# Reading a nanobody interface on a RelE/ParE family toxin

The surface this nanobody covers is mostly helical, with a strand and a loop contributing at its margins, and it mixes greasy side chains with charged ones. It belongs to a type II toxin-antitoxin system RelE/ParE family toxin from Verrucomicrobiaceae. All structures and binding effects here are computed, and none has been tested by experiment.

Target sequence: MKVYFTDAARFESMEAHRWYLERSEKAAEGFLTCLEQATEWIAKHPATGRPLSERTRRHLMKVFPYLVIYRILQDAIWIIGVVHEKRDPHHWRHLL

Starting nanobody sequence: QVQLQESGGGLVQAGGSLRLSCAASGNISGIEVYGWYRQAPGKEREFVAGIAGSYTRYADSVKGRFTISRDNAKNTVYLQMNSLKPEDTAVYYCAAYSFRLFRDYWGQGTQVTVSS

Predicted complex (target, then binder):
């Protein structure tokens, strides 16, 4: 399936990436790699993300404590958010 | 390479307005997000406003007073600053970001000073 990012999700992805860039270039590179892997997984397995609402699902990124928020619209995936999971410690424990 | 040049800073009295400009040049076709950041003396650089396509975001401290916009034909990003307060005094930096190149770019900054 084709994957698209909303402008808001692109902005959120930039903010997350810049946060890691300011601390570790290796972590920043890792974040982008993991984000790519998450989008590829969602494109292949769109129904596996946990529902947040009627039309919205979440996918927890591996390694990094970020949720990829998406919708399935016709034959396309729309990434609508890339947000930190800060308030759920069970999901971020496997960070690095 | 991408070059960012800020302009429009200066001295203004509280309640006044300034418009900052950020001209982008070089290999800018891959730039997806622009933003404004500021740094007051002795403080960390903080986010002010960002723009990606039609999406905009603002720091809480500037909402309703500042507006970010972009002129694609001129490759220029603007920050309209109204109702300025002494707390807005800082060096203002333009930043650009490319997912394709996995990096950000920063201008040299422009000083904004708001007097009582």
């Amino acid at each position: 399936m084709k994957v698209y990012f909303t402008d808001a999700a692109r902005f959120e992805s930039m903010e997350a990436h810049r946060w890691y860039l300011e601390r570790s270039e290796k972590a920043a590179e890792g974040f982008l790699t993991c984000l790519e892997q998450a989008t590829e997984w969602i494109a292949k397995h769109p129904a596996t993300g946990r529902p947040l609402s009627e039309r919205t699902r979440r996918h927890l990124m591996k390694v990094f404590p970020y949720l990829v928020i998406y919708r399935i619209l016709q034959d396309a995936i729309w990434i609508i958010g890339v947000v930190h999971e800060k308030r759920d410690p069970h999901h971020w424990r496997h960070l690095l | 390479q991408v070059q960012l040049q800020e302009s429009g800073g200066g001295l203004v009295q509280a309640g006044g307005s300034l418009r900052l400009s950020c001209a982008a040049s070089g290999n800018i076709s891959g730039i997806e997000v622009y933003g404004w950041y500021r740094q007051a003396p002795g403080k960390e650089r903080e986010f002010v406003a960002g723009i990606a396509g039609s999406y905009t975001r603002y720091a809480d401290s500037v909402k309703g007073r500042f507006t970010i916009s972009r002129d694609n034909a001129k490759n220029t990003v603007y920050l309209q600053m109204n109702s300025l307060k002494p707390e807005d005094t800082a060096v203002y930096y333009c930043a650009a970001y490319s997912f394709r190149l996995f990096r950000d770019y920063w201008g040299q900054g422009t000083q904004v000073t708001v007097s009582s």

Residues are numbered sequentially along each chain, without an antibody numbering scheme. Each trial alters the current lead, the best design so far, and is compared with it. Changes are always to the binder, mainly in its binding loops, CDR1, CDR2 and CDR3.

## CDR2 and CDR3 along the helical face

Trial 1. Up, down or flat: binding after Gly50 to Ile in CDR2 and Tyr97 to Asn in CDR3?

Prediction: Down, by a large margin. Gly50 only grazes the target's Phe11, while Tyr97 lies against the target's Met14 and His17 and hydrogen-bonds to the histidine. The variant cannot be placed reliably on the target. Isoleucine may crowd Phe11, and asparagine lacks the ring's reach, so either change could be responsible.

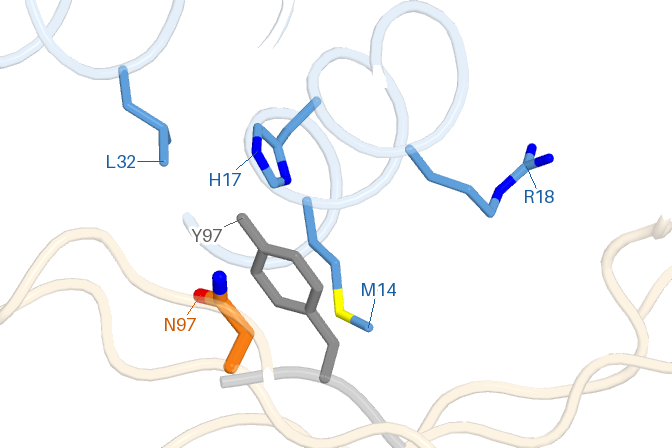
Tyr97 to Asn near the target's Met14, His17, Arg18 and Leu32, with the old side chain gray, the new one orange and target residues blue. Throughout, dashed lines are the polar contacts of just the one model drawn; the text counts only contacts that most of the models share.

Trial 2. Is the variant with Arg57 to Lys in CDR2 and Asp104 to Asn in CDR3 a poorer binder than the current lead?

Prediction: No, an equivalent binder. Lys57 still touches the target's Phe11, but loses arginine's salt bridges to Glu12 and Glu15 and sits near the like-charged Arg87. Asn104 rests against the target's Arg18, where aspartate made a salt bridge. Framework Tyr37 gains a hydrogen bond to the target's Glu15, which may compensate. These salt bridges appear dispensable, and the starting design stays.

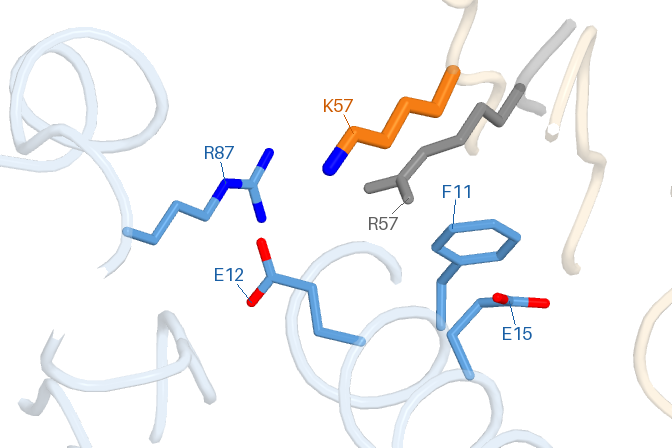
Arg57 to Lys beside the target's Phe11, Glu12, Glu15 and Arg87.

Trial 3. Can Arg57 to His in CDR2 with Phe99 to Leu in CDR3 be regarded as beneficial for engaging the target?

Prediction: No, it is detrimental. Arg57 meets the target's Phe11, Glu12 and Glu15, and Phe99 lies against its Ser13. Both replacements are shorter, and histidine is usually neutral. With no dependable model of the complex, lost reach is only a possible explanation.

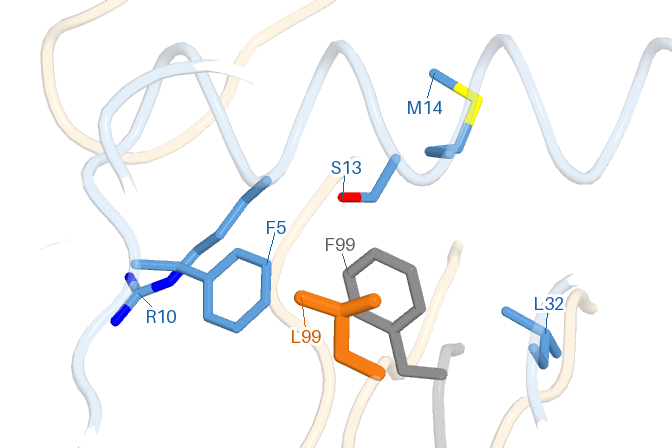
Phe99 to Leu among the target's Phe5, Arg10, Ser13, Met14 and Leu32.

## CDR1 and the outer part of CDR3

Trial 4. After Val33 to Ile in CDR1 and Arg103 to Lys in CDR3, does the binder attach better than before?

Prediction: Yes, it attaches better. Ile33 keeps valine's contacts with the target's Phe11 and Met14, and also reaches Arg10, whose long aliphatic stem can accept a greasy neighbor. Neither residue at 103 contacts the target consistently. That points toward isoleucine, although this pair cannot establish it. Both changes enter the current lead.

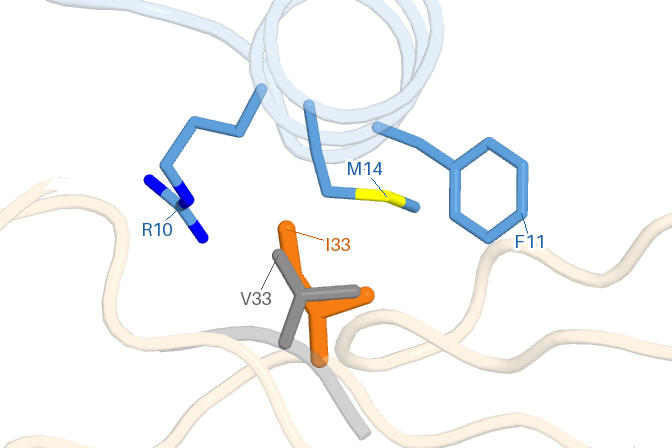
Val33 to Ile beside the target's Arg10, Phe11 and Met14.

Trial 5. Do Glu32 to Asp in CDR1 and Arg100 to Ser in CDR3 give better affinity than the current lead has?

Prediction: Yes, better affinity. Glu32 merely brushes the target's Arg10, whereas Asp32 forms a salt bridge with it. The shorter side chain presumably positions the same charge better. Position 100 has no lasting contact before or after, but may contribute indirectly. Both changes are carried forward.

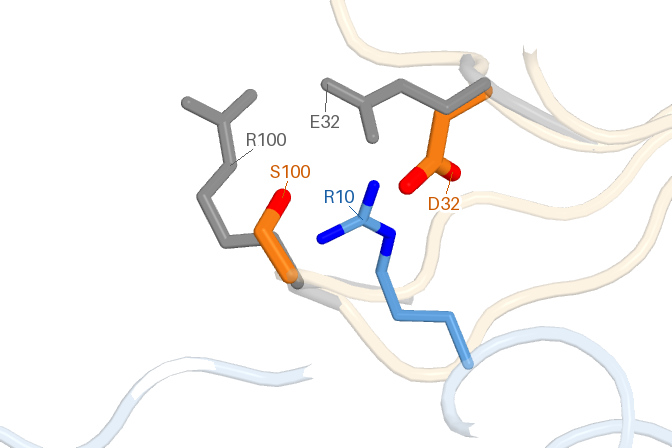
Glu32 to Asp and Arg100 to Ser, shown with the target's Arg10.

## Around the target's Asp7

Trial 6. Up, down or flat: binding after Ala52 to Lys in CDR2?

Prediction: Down, sharply. Ala52 sits against the target's Asp7, so a positive charge might seem welcome, yet the variant finds no convincing placement. Lysine is probably too long for this space, and the target's nearby Arg10 may repel it.

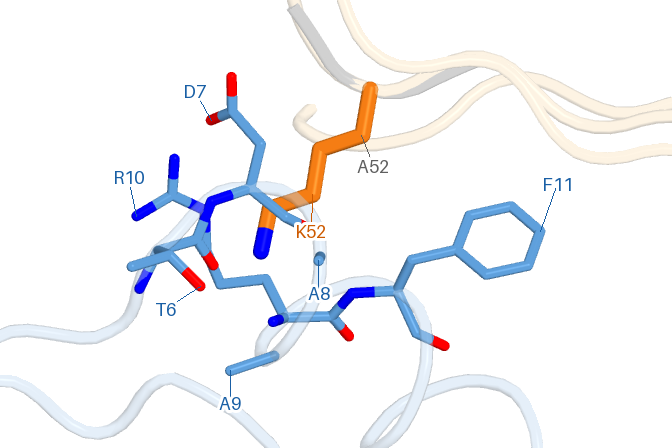
Ala52 to Lys, laid onto the earlier design's pose near the target's Asp7, Arg10 and Phe11.

Trial 7. Is the variant with Tyr55 to Ala in CDR2 a poorer binder than the current lead?

Prediction: Yes, a much poorer binder. Tyrosine covers the target's Asp7, Ala8 and Phe11, while alanine touches only Asp7. Framework Phe47 also loses the target's Phe11, and Tyr37 loses its hydrogen bond to Arg18, despite a new salt bridge from framework Glu44 to the target's Arg23. The ring seems to help seat the whole binder.

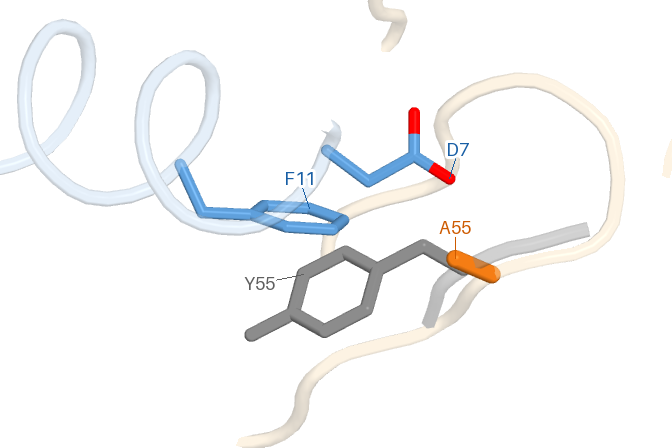
Tyr55 to Ala near the target's Asp7 and Phe11, with the old binder laid onto the new pose.

Trial 8. Can Asp32 to Ser in CDR1 with Ala52 to Leu in CDR2 be regarded as beneficial?

Prediction: No, it is detrimental. Serine gives up the salt bridge and hardly meets the target's Arg10. Leu52 keeps the contact with Asp7 and extends to Arg10, but the binder's Ile33 loses that arginine, and Phe99 loses the target's Phe5 and Ser13. The missing charge, the added bulk or both may unsettle the fit.

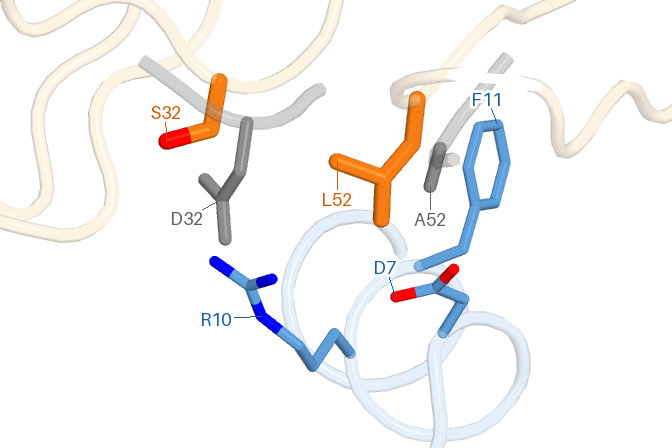
Ala52 to Leu and Asp32 to Ser around the target's Asp7, Arg10 and Phe11.

## Around the target's Leu32 and Phe11

Trial 9. After Phe102 to Leu in CDR3, does the binder attach better than before?

Prediction: No, it attaches less well. Both side chains rest against the target's Leu32, so the contacts do not explain the loss. A broad, flat ring may cover this greasy spot better than a branched chain does.

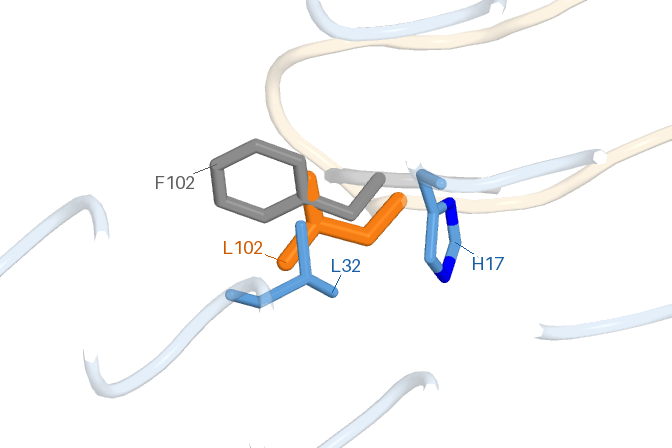
Phe102 to Leu beside the target's His17 and Leu32.

Trial 10. Do Gly50 to Arg and Arg57 to Lys, both in CDR2, give better affinity than the current lead has?

Prediction: No, far poorer affinity. In the current lead both positions border the target's Phe11, and Arg57 pairs with Glu15 while lying near Arg87. The variant yields no trustworthy complex. Lys57 appears in the level result of trial 2, so suspicion falls on a long, charged arginine where glycine has no side chain.

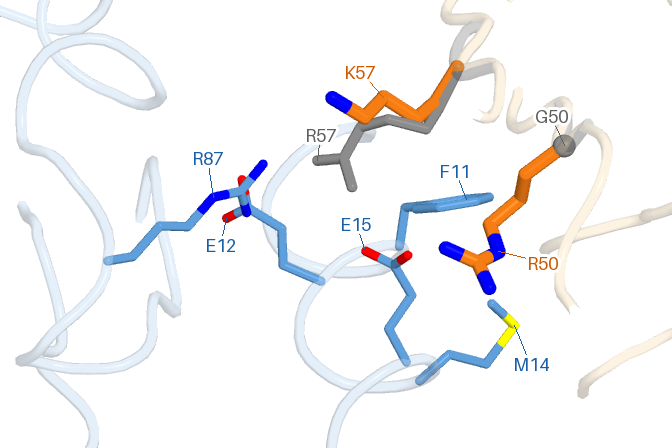
Gly50 to Arg and Arg57 to Lys, laid onto the earlier design's pose near the target's Phe11, Glu12, Met14, Glu15 and Arg87.

Trial 11. Up, down or flat: binding after Gly53 to Tyr in CDR2?

Prediction: Down, steeply. Gly53 makes only glancing contact with the target's Asp7, and the tyrosine variant has no reliable bound arrangement. The ring may not fit, or the loop may need a backbone shape that glycine adopts most easily.

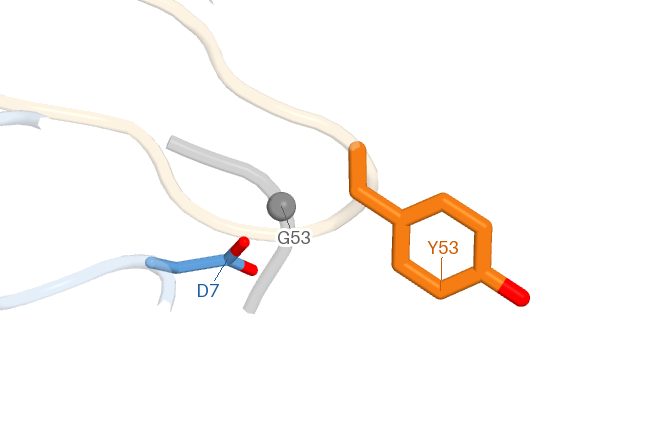
Gly53 to Tyr near the target's Asp7.

Trial 12. Is the variant with Ile33 to Val in CDR1 a poorer binder than the current lead?

Prediction: Yes, a far poorer binder. Valine retains the target's Phe11 and Met14 but no longer reaches Arg10. This reversal isolates one change from trial 4 and shows that, in the current lead, isoleucine's extra carbon matters, probably by completing the packing against Arg10.

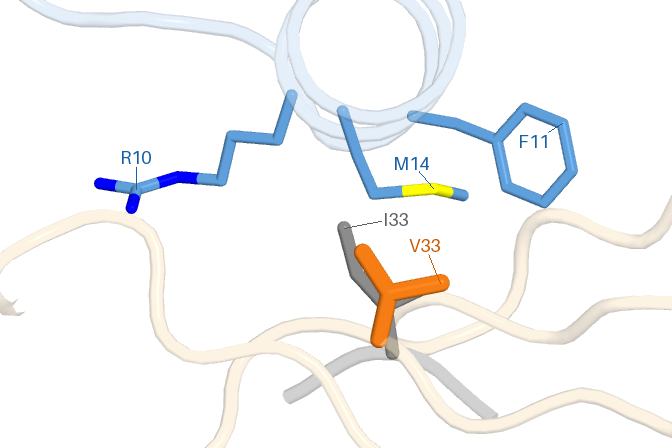
Ile33 to Val beside the target's Arg10, Phe11 and Met14.

Trial 13. Can Gly50 to Ser in CDR2 with Phe102 to Tyr in CDR3 be regarded as beneficial?

Prediction: No, it is strongly detrimental. Gly50 skims the target's Phe11 and Phe102 leans on its Leu32, but the variant's position is too uncertain to assign contacts. Even serine may crowd position 50, or tyrosine's hydroxyl may suit the greasy site poorly.

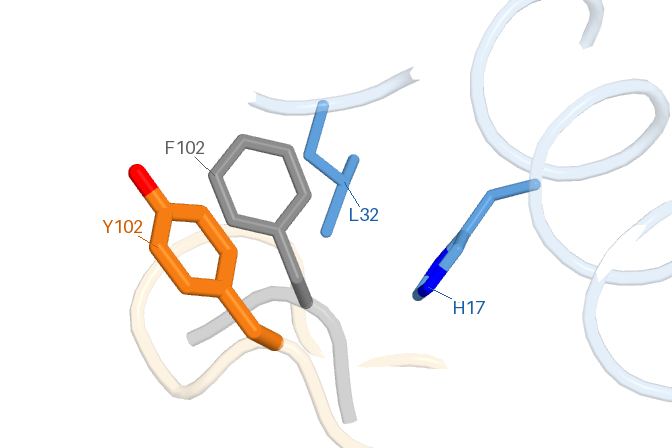
Phe102 to Tyr, laid onto the earlier design's pose near the target's His17 and Leu32.

## The base of CDR3 and the neighboring loops

Trial 14. After Asp104 to Leu in CDR3, does the binder attach better than before?

Prediction: Yes, it attaches better. Leucine surrenders the salt bridge to the target's Arg18, but stays against that residue and adds Leu21. Burying nonpolar surface plausibly outweighs the ion pair, which fits the tolerance of neutral Asn104 in trial 2. Elsewhere, the binder's Tyr37 takes over from Arg57 as partner to the target's Glu15, Glu44 pairs with Arg23, and the backbone of Ala96 loses a hydrogen bond to Arg18. Leu104 joins the current lead.

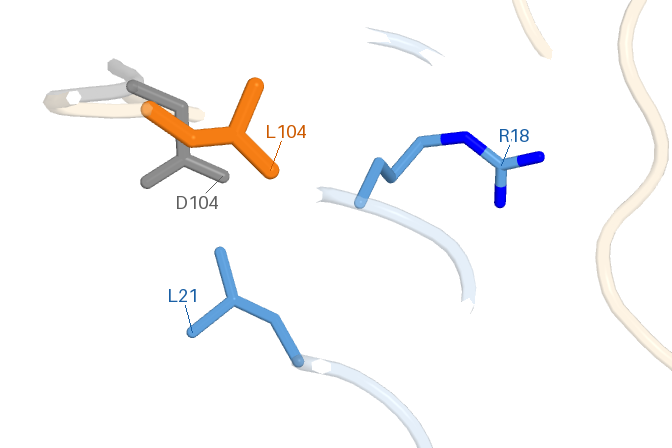
Asp104 to Leu beside the target's Arg18 and Leu21.

Trial 15. Do Ile33 to Met in CDR1 and Phe99 to Met in CDR3 give better affinity than the current lead has?

Prediction: No, poorer affinity. Met33 keeps the target's Phe11 and Met14 but trades Arg10 for Arg18. Met99 abandons Phe5, Arg10 and Ser13 for Met14 and Leu32. The salt bridge from the binder's Asp32 also breaks, and new framework contacts do not make up the difference. Flexible methionines may let the binder slide away from Arg10.

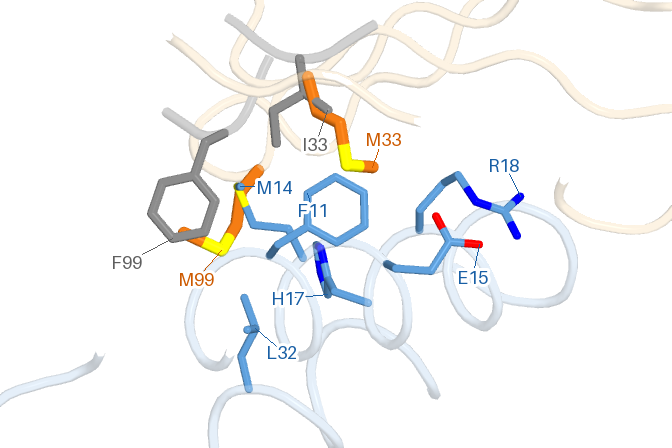
Ile33 to Met and Phe99 to Met near the target's Phe11, Met14, Arg18 and Leu32, with the old binder laid onto the new pose.

Trial 16. Up, down or flat: binding after Ala52 to Leu in CDR2 and Phe102 to Met in CDR3?

Prediction: Down, considerably. Leu52 moves off the target's Asp7 onto Arg10 and Phe11, and Met102 adds His17 and Glu29 to its contact with Leu32. Meanwhile the binder's Asp32 and Ile33 both lose Arg10. This echoes trial 8 and suggests that leucine displaces useful neighbors, though losing the ring at 102 may also count.

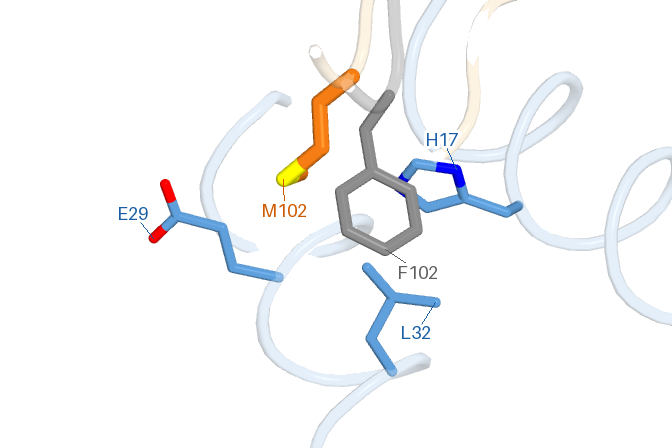
Phe102 to Met near the target's His17, Glu29 and Leu32, with the old binder laid onto the new pose.

Trial 17. Is the variant with Ser54 to Val and Tyr55 to Phe, both in CDR2, a poorer binder than the current lead?

Prediction: Yes, a poorer binder. Val54 preserves the backbone hydrogen bond to the target's Asp7, and Phe55 covers Asp7, Ala8 and Phe11 as tyrosine does. The distant salt bridge from the binder's Glu44 to the target's Arg23 disappears, but the local contacts leave the decline unexplained.

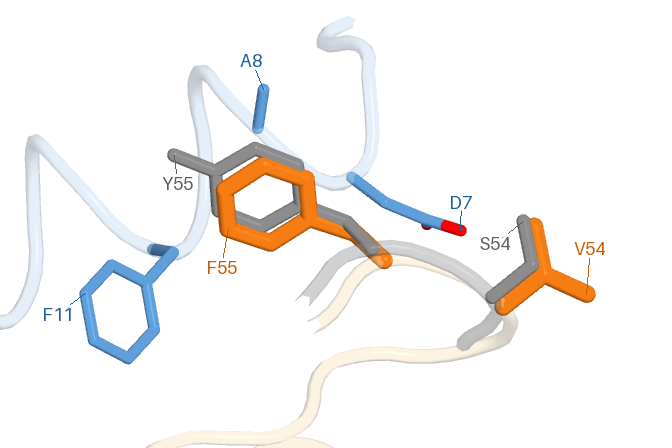
Ser54 to Val and Tyr55 to Phe beside the target's Asp7, Ala8 and Phe11.

## The whole interface

The best design comes from trial 14 and carries Glu32 to Asp, Val33 to Ile, Arg100 to Ser, Arg103 to Lys and Asp104 to Leu. Its interface is modelled with confidence, and it is predicted to bind far better than the starting design.

Final sequence: QVQLQESGGGLVQAGGSLRLSCAASGNISGIDIYGWYRQAPGKEREFVAGIAGSYTRYADSVKGRFTISRDNAKNTVYLQMNSLKPEDTAVYYCAAYSFSLFKLYWGQGTQVTVSS

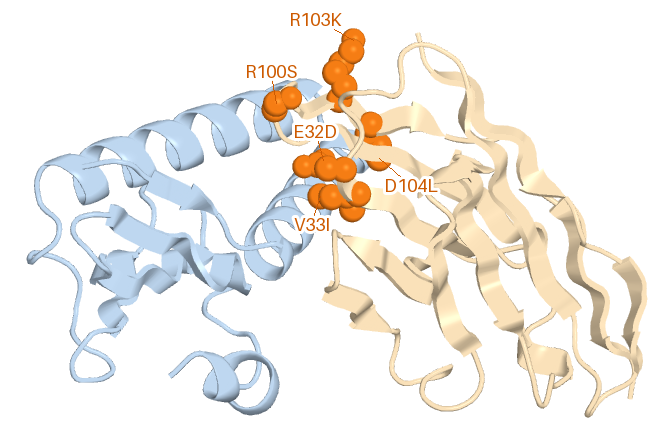
The whole final complex, with the target pale blue, the binder pale orange and side chains that differ from the start as orange spheres.

The predictions favor a binder that closely covers the target's Arg10, Phe11 and Met14. Single changes support isoleucine at 33 on that patch, a ring at 55 over Asp7, Ala8 and Phe11, phenylalanine at 102 against Leu32, and leucine at 104 along Arg18 and Leu21. Paired changes suggest, less firmly, keeping aspartate at 32 for Arg10, serine at 54, tyrosine at 55 and 97, and phenylalanine at 99.

The predictions disfavor enlarging Ala52 or Gly53 beside the target's Asp7, and every variant that replaces Gly50 fares poorly, although always alongside another change. Salt bridges from binder positions 57 and 104 appear expendable. On this surface, the models favor well-fitted nonpolar side chains and a compact CDR2 over extra bulk or charge pairing alone.